# Side-chain replacements in a minibinder against an isochorismatase-like protein

The target is an isochorismatase-like domain-containing protein from Mycoplasmatota.

Target sequence: MKKIIFVIDMLNGFCKIGNLSSMYIDKLVPKIRNFLLNNKNEEIIFMNDWHSINDIELKTYCQHCLKNTDEVEIVDDLKEFAKNIVYKNTTNSFWAFENKNFFDNYDNFEIIGCCTDICVLQFALTLKTYFNSKNQDKNIIVYSNLVDTFQTKNHNRKKFHKFALKLMENSGIIIK

Starting binder sequence: NGYTEAEKVELRAELRRRWAGSQKYAYALKERLLREGGDPAEVEAQYQENLREDKQNFLDNMDYLA

All structures and binding effects described here are computed, and none has been tested by experiment.

## Helix 1 contacts and the edges of the interface

Introducing E to R at position 14 and L to F at position 29 into the starting binder, the first parent, greatly lowers its predicted affinity. In the parent, E14 rests on target M23 and pairs with target K27, close to the like charge of D26. Binder L29 only grazes target Q63, T69 and E71. The variant cannot be placed reliably, so repulsion from K27 and crowding by phenylalanine remain only possibilities.

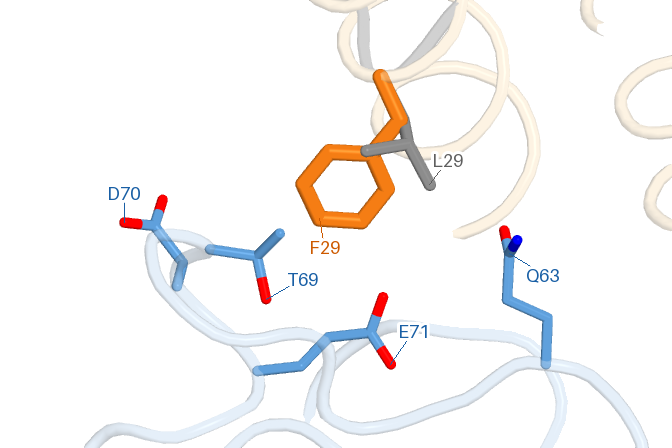
L to F at position 29, overlaid on the parent's pose, with the old side chain gray, the new one orange and target Q63, T69, D70 and E71 blue. Each close-up shows one of several predicted models, with close polar atoms joined by dashes; the text counts only contacts that most of the models share.

Compared with the parent, R to N at position 32 with L to K at position 65 produces much looser modelled binding. Binder R32 hydrogen-bonds to the backbone of target N68, which the shorter asparagine apparently cannot reach. Position 65 gives up slight contact with target M23 and Y24, and binder Y25 trades its hydrogen bond to target E71 for one to T69. Either replacement could be responsible.

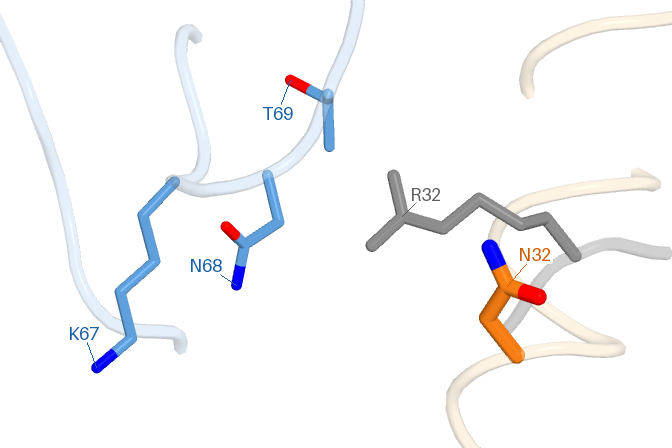
R to N at position 32, beside target K67, N68 and T69.

The replacement of A to E at position 41 essentially spares predicted affinity. Neither side chain makes steady contact with the target from this site on helix 2, which probably explains the tolerance. The parent stays unchanged.

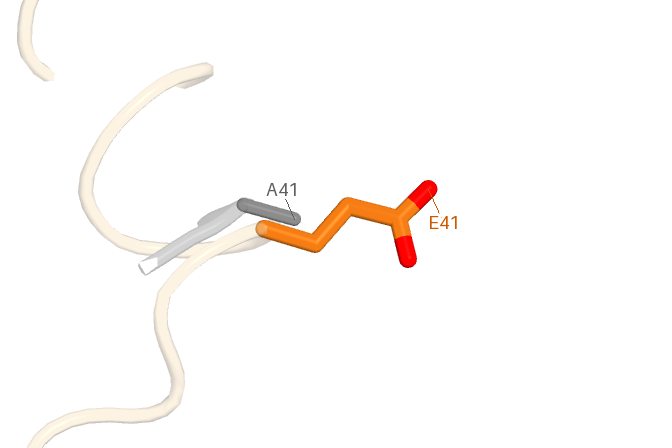
A to E at position 41, with no target residue near enough to show.

Our model estimates that R to M at position 18 with L to K at position 65 diminishes binding. Binder R18 lies against target M23, hydrogen-bonds to the C15 backbone and forms a salt bridge with D26. Methionine keeps only the packing. Those lost polar contacts are a plausible cause, although the change at position 65 may contribute.

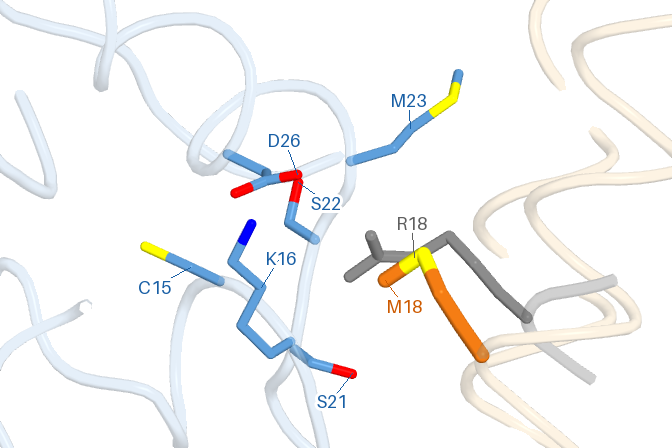
R to M at position 18, near target C15, M23 and D26.

## Around target N19 and M23

Introducing E to L at position 53 and D to M at position 60 sharply lowers predicted affinity. On helix 2, binder E53 touches target C62, while leucine reaches N19 as well. Binder D60 lies against target K153 and hydrogen-bonds to its backbone, whereas methionine rests on T152 instead. Any benefit from the leucine appears to be outweighed, perhaps by the removal of an acidic group beside a target lysine.

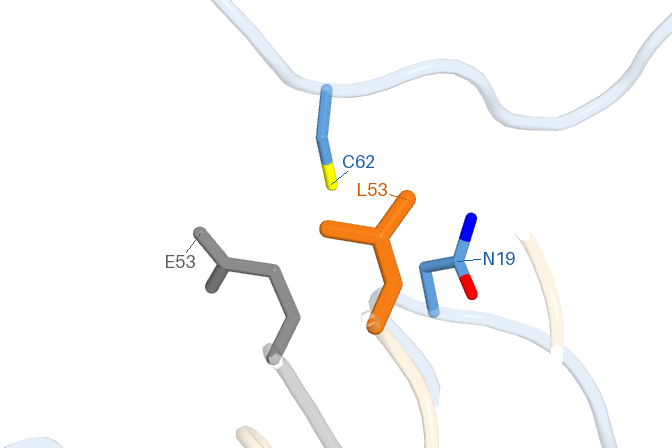
E to L at position 53, beside target N19 and C62.

Against the parent, E to I at position 53 produces much tighter modelled binding. Isoleucine packs against both target N19 and C62, where glutamate meets only C62. A branched hydrophobic side chain likely suits this spot better than a charge that is costly to shield from water. Since leucine reaches the same residues, suspicion for the previous result falls on binder M60. This variant becomes the parent.

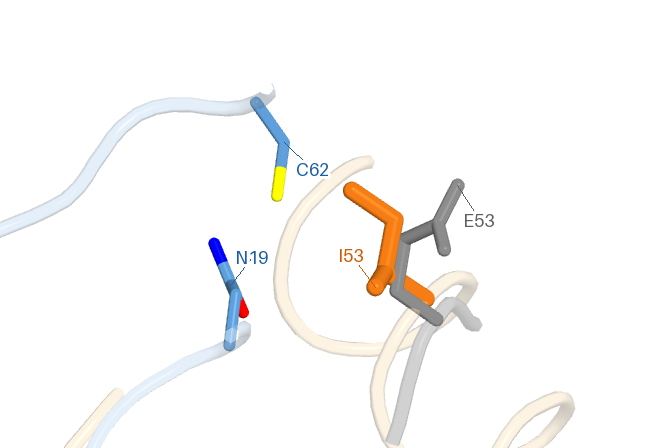
E to I at position 53, beside target N19 and C62.

The pairing of L to N at position 29 and N to H at position 50 compromises predicted affinity. Histidine keeps asparagine's contacts with target N19 and adds a backbone hydrogen bond, while binder N29 only brushes target T69. Elsewhere, binder R32 and D60 lose their bonds to the target backbone, suggesting that the local gain comes with a poorer overall fit.

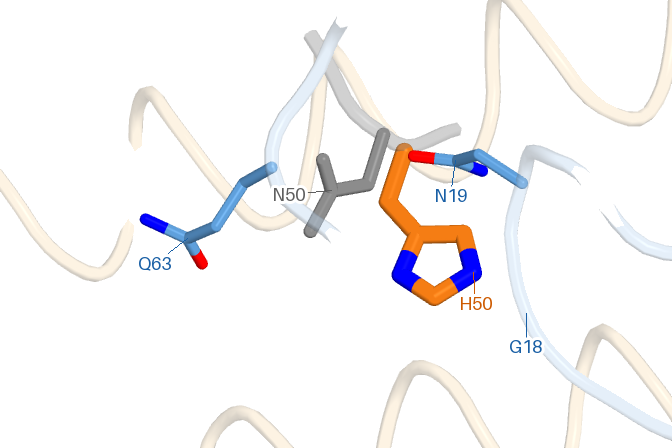
N to H at position 50, near target G18, N19 and Q63.

Our model estimates that R to K at position 18 with N to Y at position 57 greatly diminishes binding. In the parent, R18 engages target C15, M23 and D26, and binder N57 bonds to the backbone of target N19. No dependable arrangement emerges for the variant. Lysine may fail to reproduce arginine's spread of hydrogen bonds, or tyrosine may be too bulky.

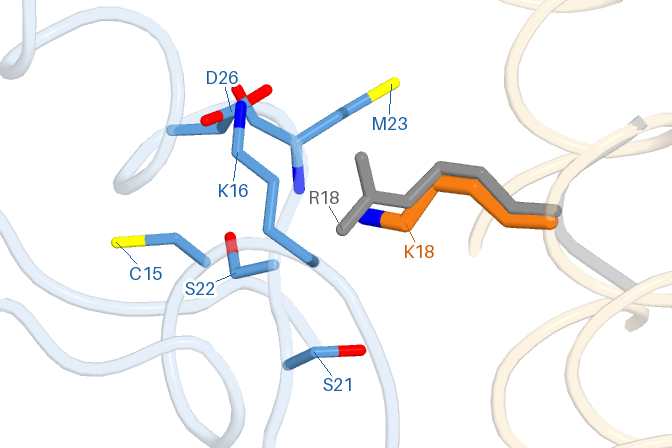
R to K at position 18, overlaid on the parent's pose near target C15, M23 and D26.

Introducing L to M at position 11 and D to V at position 54 raises predicted affinity. On helix 1, the flexible methionine extends leucine's packing from target M23 to Y24. Valine, like aspartate, only skims target G18 and N19, but it removes a charge there. Hydrogen bonds also appear from binder S22 to the target G18 backbone and from binder N50 to target Q63. Either replacement may help, and both pass into the new parent.

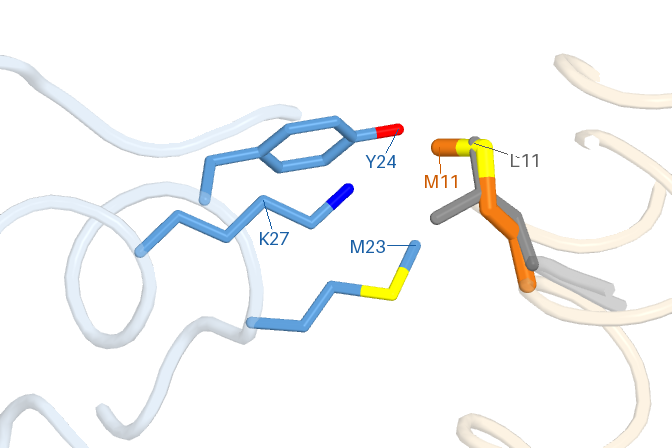
L to M at position 11, beside target M23, Y24 and K27.

Relative to this parent, M to W at position 11 with N to H at position 50 produces far looser computed binding. The parent's M11 lies on target M23 and Y24, and its N50 bonds to target N19 and Q63. The variant's placement is too uncertain to assign contacts, though either rigid ring might fit poorly.

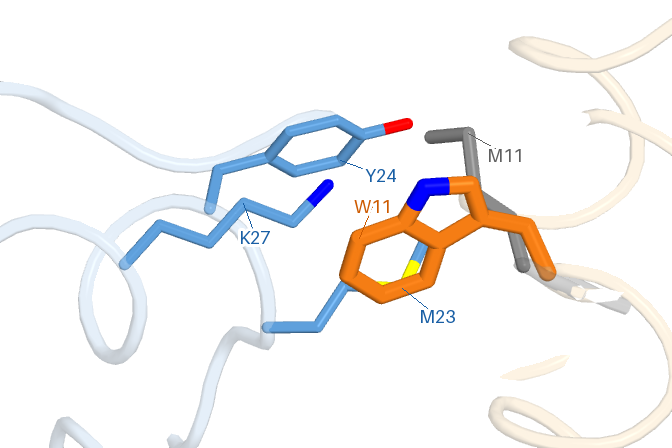
M to W at position 11, overlaid on the parent's pose beside target M23, Y24 and K27.

## The backbone of the target's loops

The replacement of N to K at position 57 leaves predicted affinity about the same. Asparagine bonds to the backbone of target N19, while lysine also reaches the backbones of G18 and S21 and the S21 side chain. The cost of ordering and dehydrating a lysine may cancel these extra bonds. The parent keeps N57.

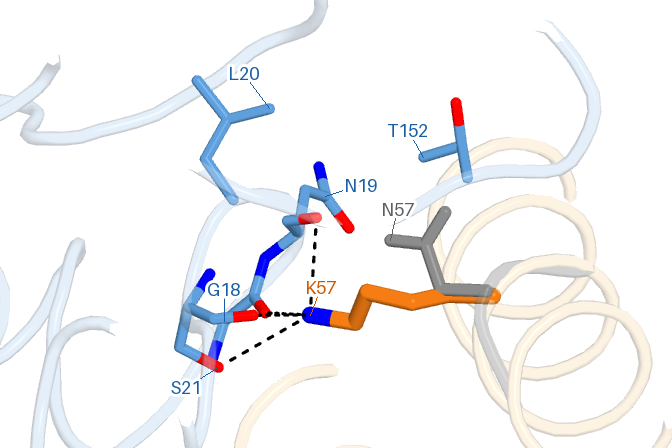
N to K at position 57, near target G18, N19 and S21.

Our model estimates that R to K at position 32 with N to Q at position 61 hardly changes binding. Lysine preserves arginine's packing and backbone bond at target N68. Glutamine loses asparagine's bond to the backbone of target Q151, and binder D60 loses its bond to target K153, so neither bond seems essential. The pair is not carried forward.

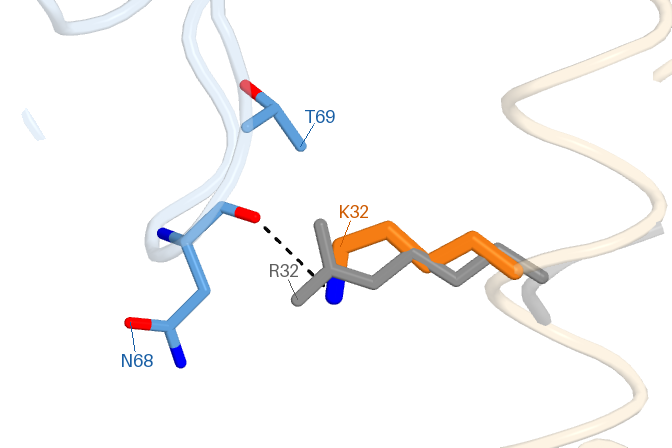
R to K at position 32, beside target N68 and T69.

Introducing S to D at position 22 and R to Q at position 32 raises expected affinity. Both helix 1 positions keep their hydrogen bonds to the target backbone, at G18 and N68 respectively, although glutamine no longer packs against N68. These contacts do not explain the gain, and neither replacement is tested alone. The variant becomes the parent.

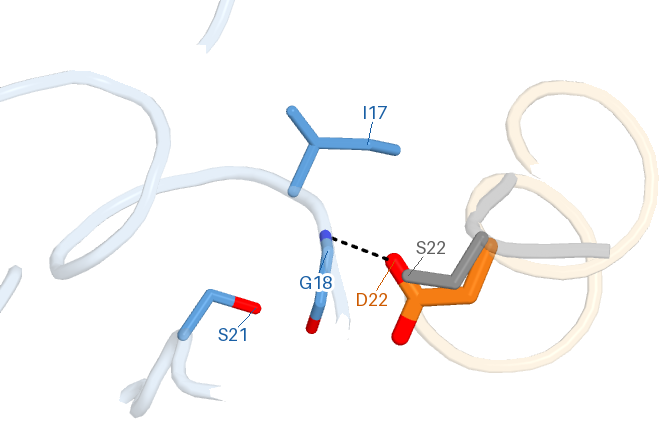
S to D at position 22, near target I17, G18 and S21.

## Target I17 and its surroundings

Compared with the parent, E to N at position 14 with Y to L at position 25 produces much looser predicted binding. Asparagine retains little of glutamate's contact with target M23. Binder Y25 spans target I17, G18 and E71 and hydrogen-bonds to E71, whereas leucine loses both that bond and the G18 contact. A broad ring with a hydroxyl tip plausibly suits this site, but position 14 may share the blame.

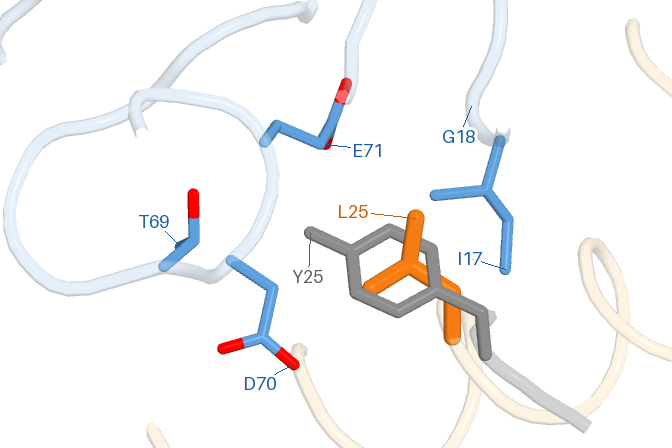
Y to L at position 25, near target I17, G18 and E71.

The combination of R to S at position 18 and I to K at position 53 compromises predicted affinity. Serine loses all of arginine's contacts with target C15, M23 and D26. Lysine touches target C62 but leaves N19, and it returns a charge to position 53. Both changes probably cost something, despite a restored salt bridge between binder E14 and target K27.

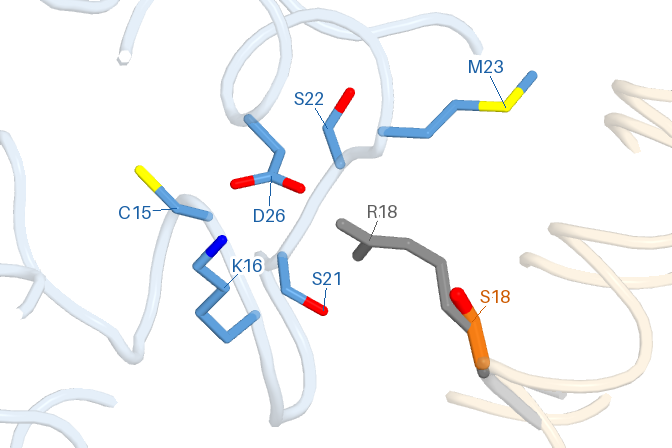
R to S at position 18, near target C15, M23 and D26.

Our model estimates that N to D at position 50 has little effect on binding. The similarly shaped aspartate keeps the hydrogen bond to target N19 and drops the one to Q63, which therefore appears dispensable. The parent keeps N50.

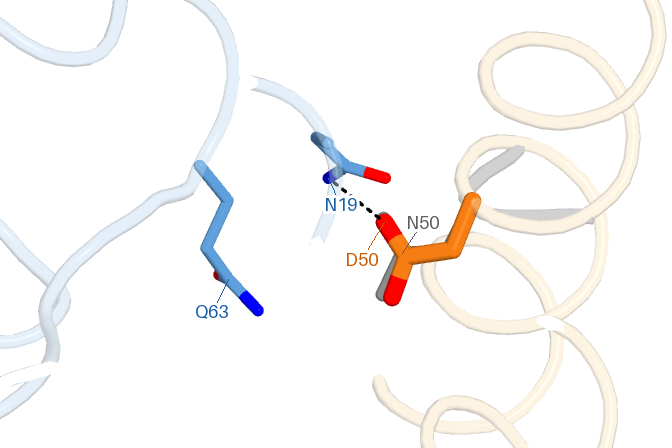
N to D at position 50, beside target N19 and Q63.

Introducing G to Q at position 21 keeps predicted affinity about level. Glycine makes no lasting contact from this helix 1 site, while glutamine leans on target I17. The added contact may be too peripheral to matter, and the replacement is not retained.

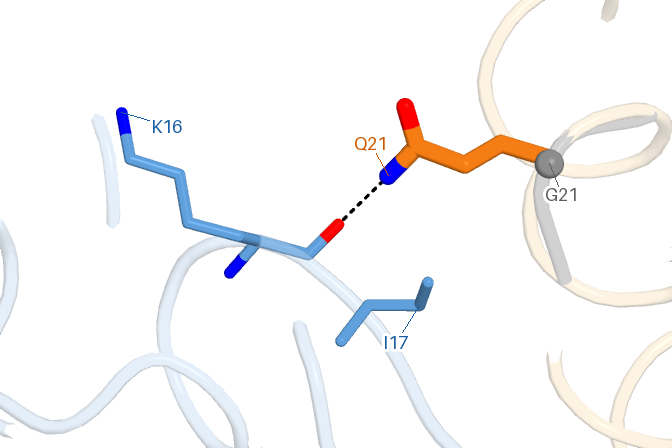
G to Q at position 21, beside target K16 and I17.

Set against the parent, V to K at position 9 with G to A at position 21 produces roughly equivalent modelled binding. Position 9 has no steady target contact with either side chain, and alanine only grazes target I17, consistent with both sites lying outside the core of the interface. The parent is unchanged.

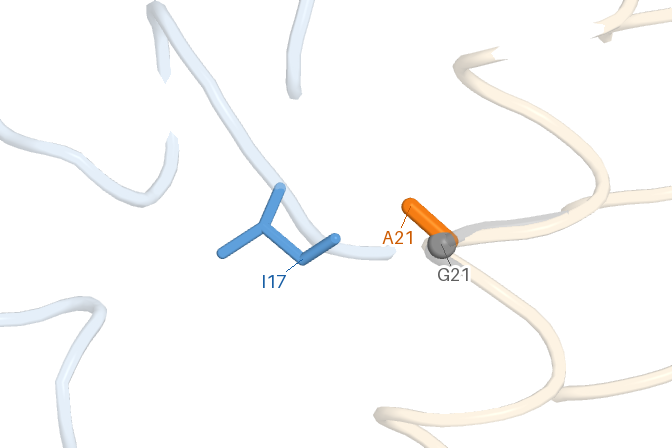
G to A at position 21, beside target I17.

## The whole interface

The best design carries L to M at position 11, S to D at position 22, R to Q at position 32, E to I at position 53 and D to V at position 54. It is predicted to bind far better than the start, and its interface is modelled with confidence.

Final binder sequence: NGYTEAEKVEMRAELRRRWAGDQKYAYALKEQLLREGGDPAEVEAQYQENLRIVKQNFLDNMDYLA

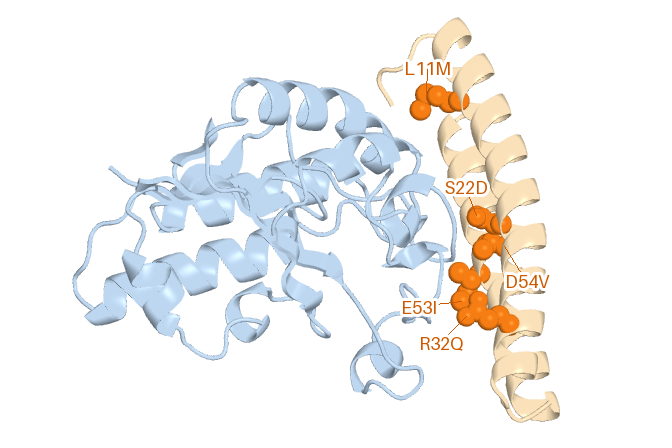
The final complex, with the target pale blue, the binder pale orange and side chains that differ from the start as orange spheres.

The predictions most clearly favor isoleucine at binder position 53, a hydrophobic side chain against target N19 and C62 and the only gain traced to a single replacement. Nearby, position 50 accepts asparagine or aspartate as a hydrogen-bond partner for target N19, and position 57 accepts asparagine or lysine.

On helix 1, the evidence for the main contacts comes from paired replacements. It favors methionine at 11 against target M23 and Y24, glutamate at 14 on M23, arginine at 18 linking C15, M23 and D26, and tyrosine at 25 across I17, G18 and E71. Position 32 appears to need a polar side chain long enough to reach the backbone of target N68. Binder Q32 is favored together with D22, and M11 together with V54.

The predictions argue against a charge at binder position 53 and, less directly, against replacing binder R18, Y25 or D60, or placing rings at 11, 29, 50 or 57. Extra contacts alone, as with lysine at 57 or glutamine at 21, need not improve predicted binding.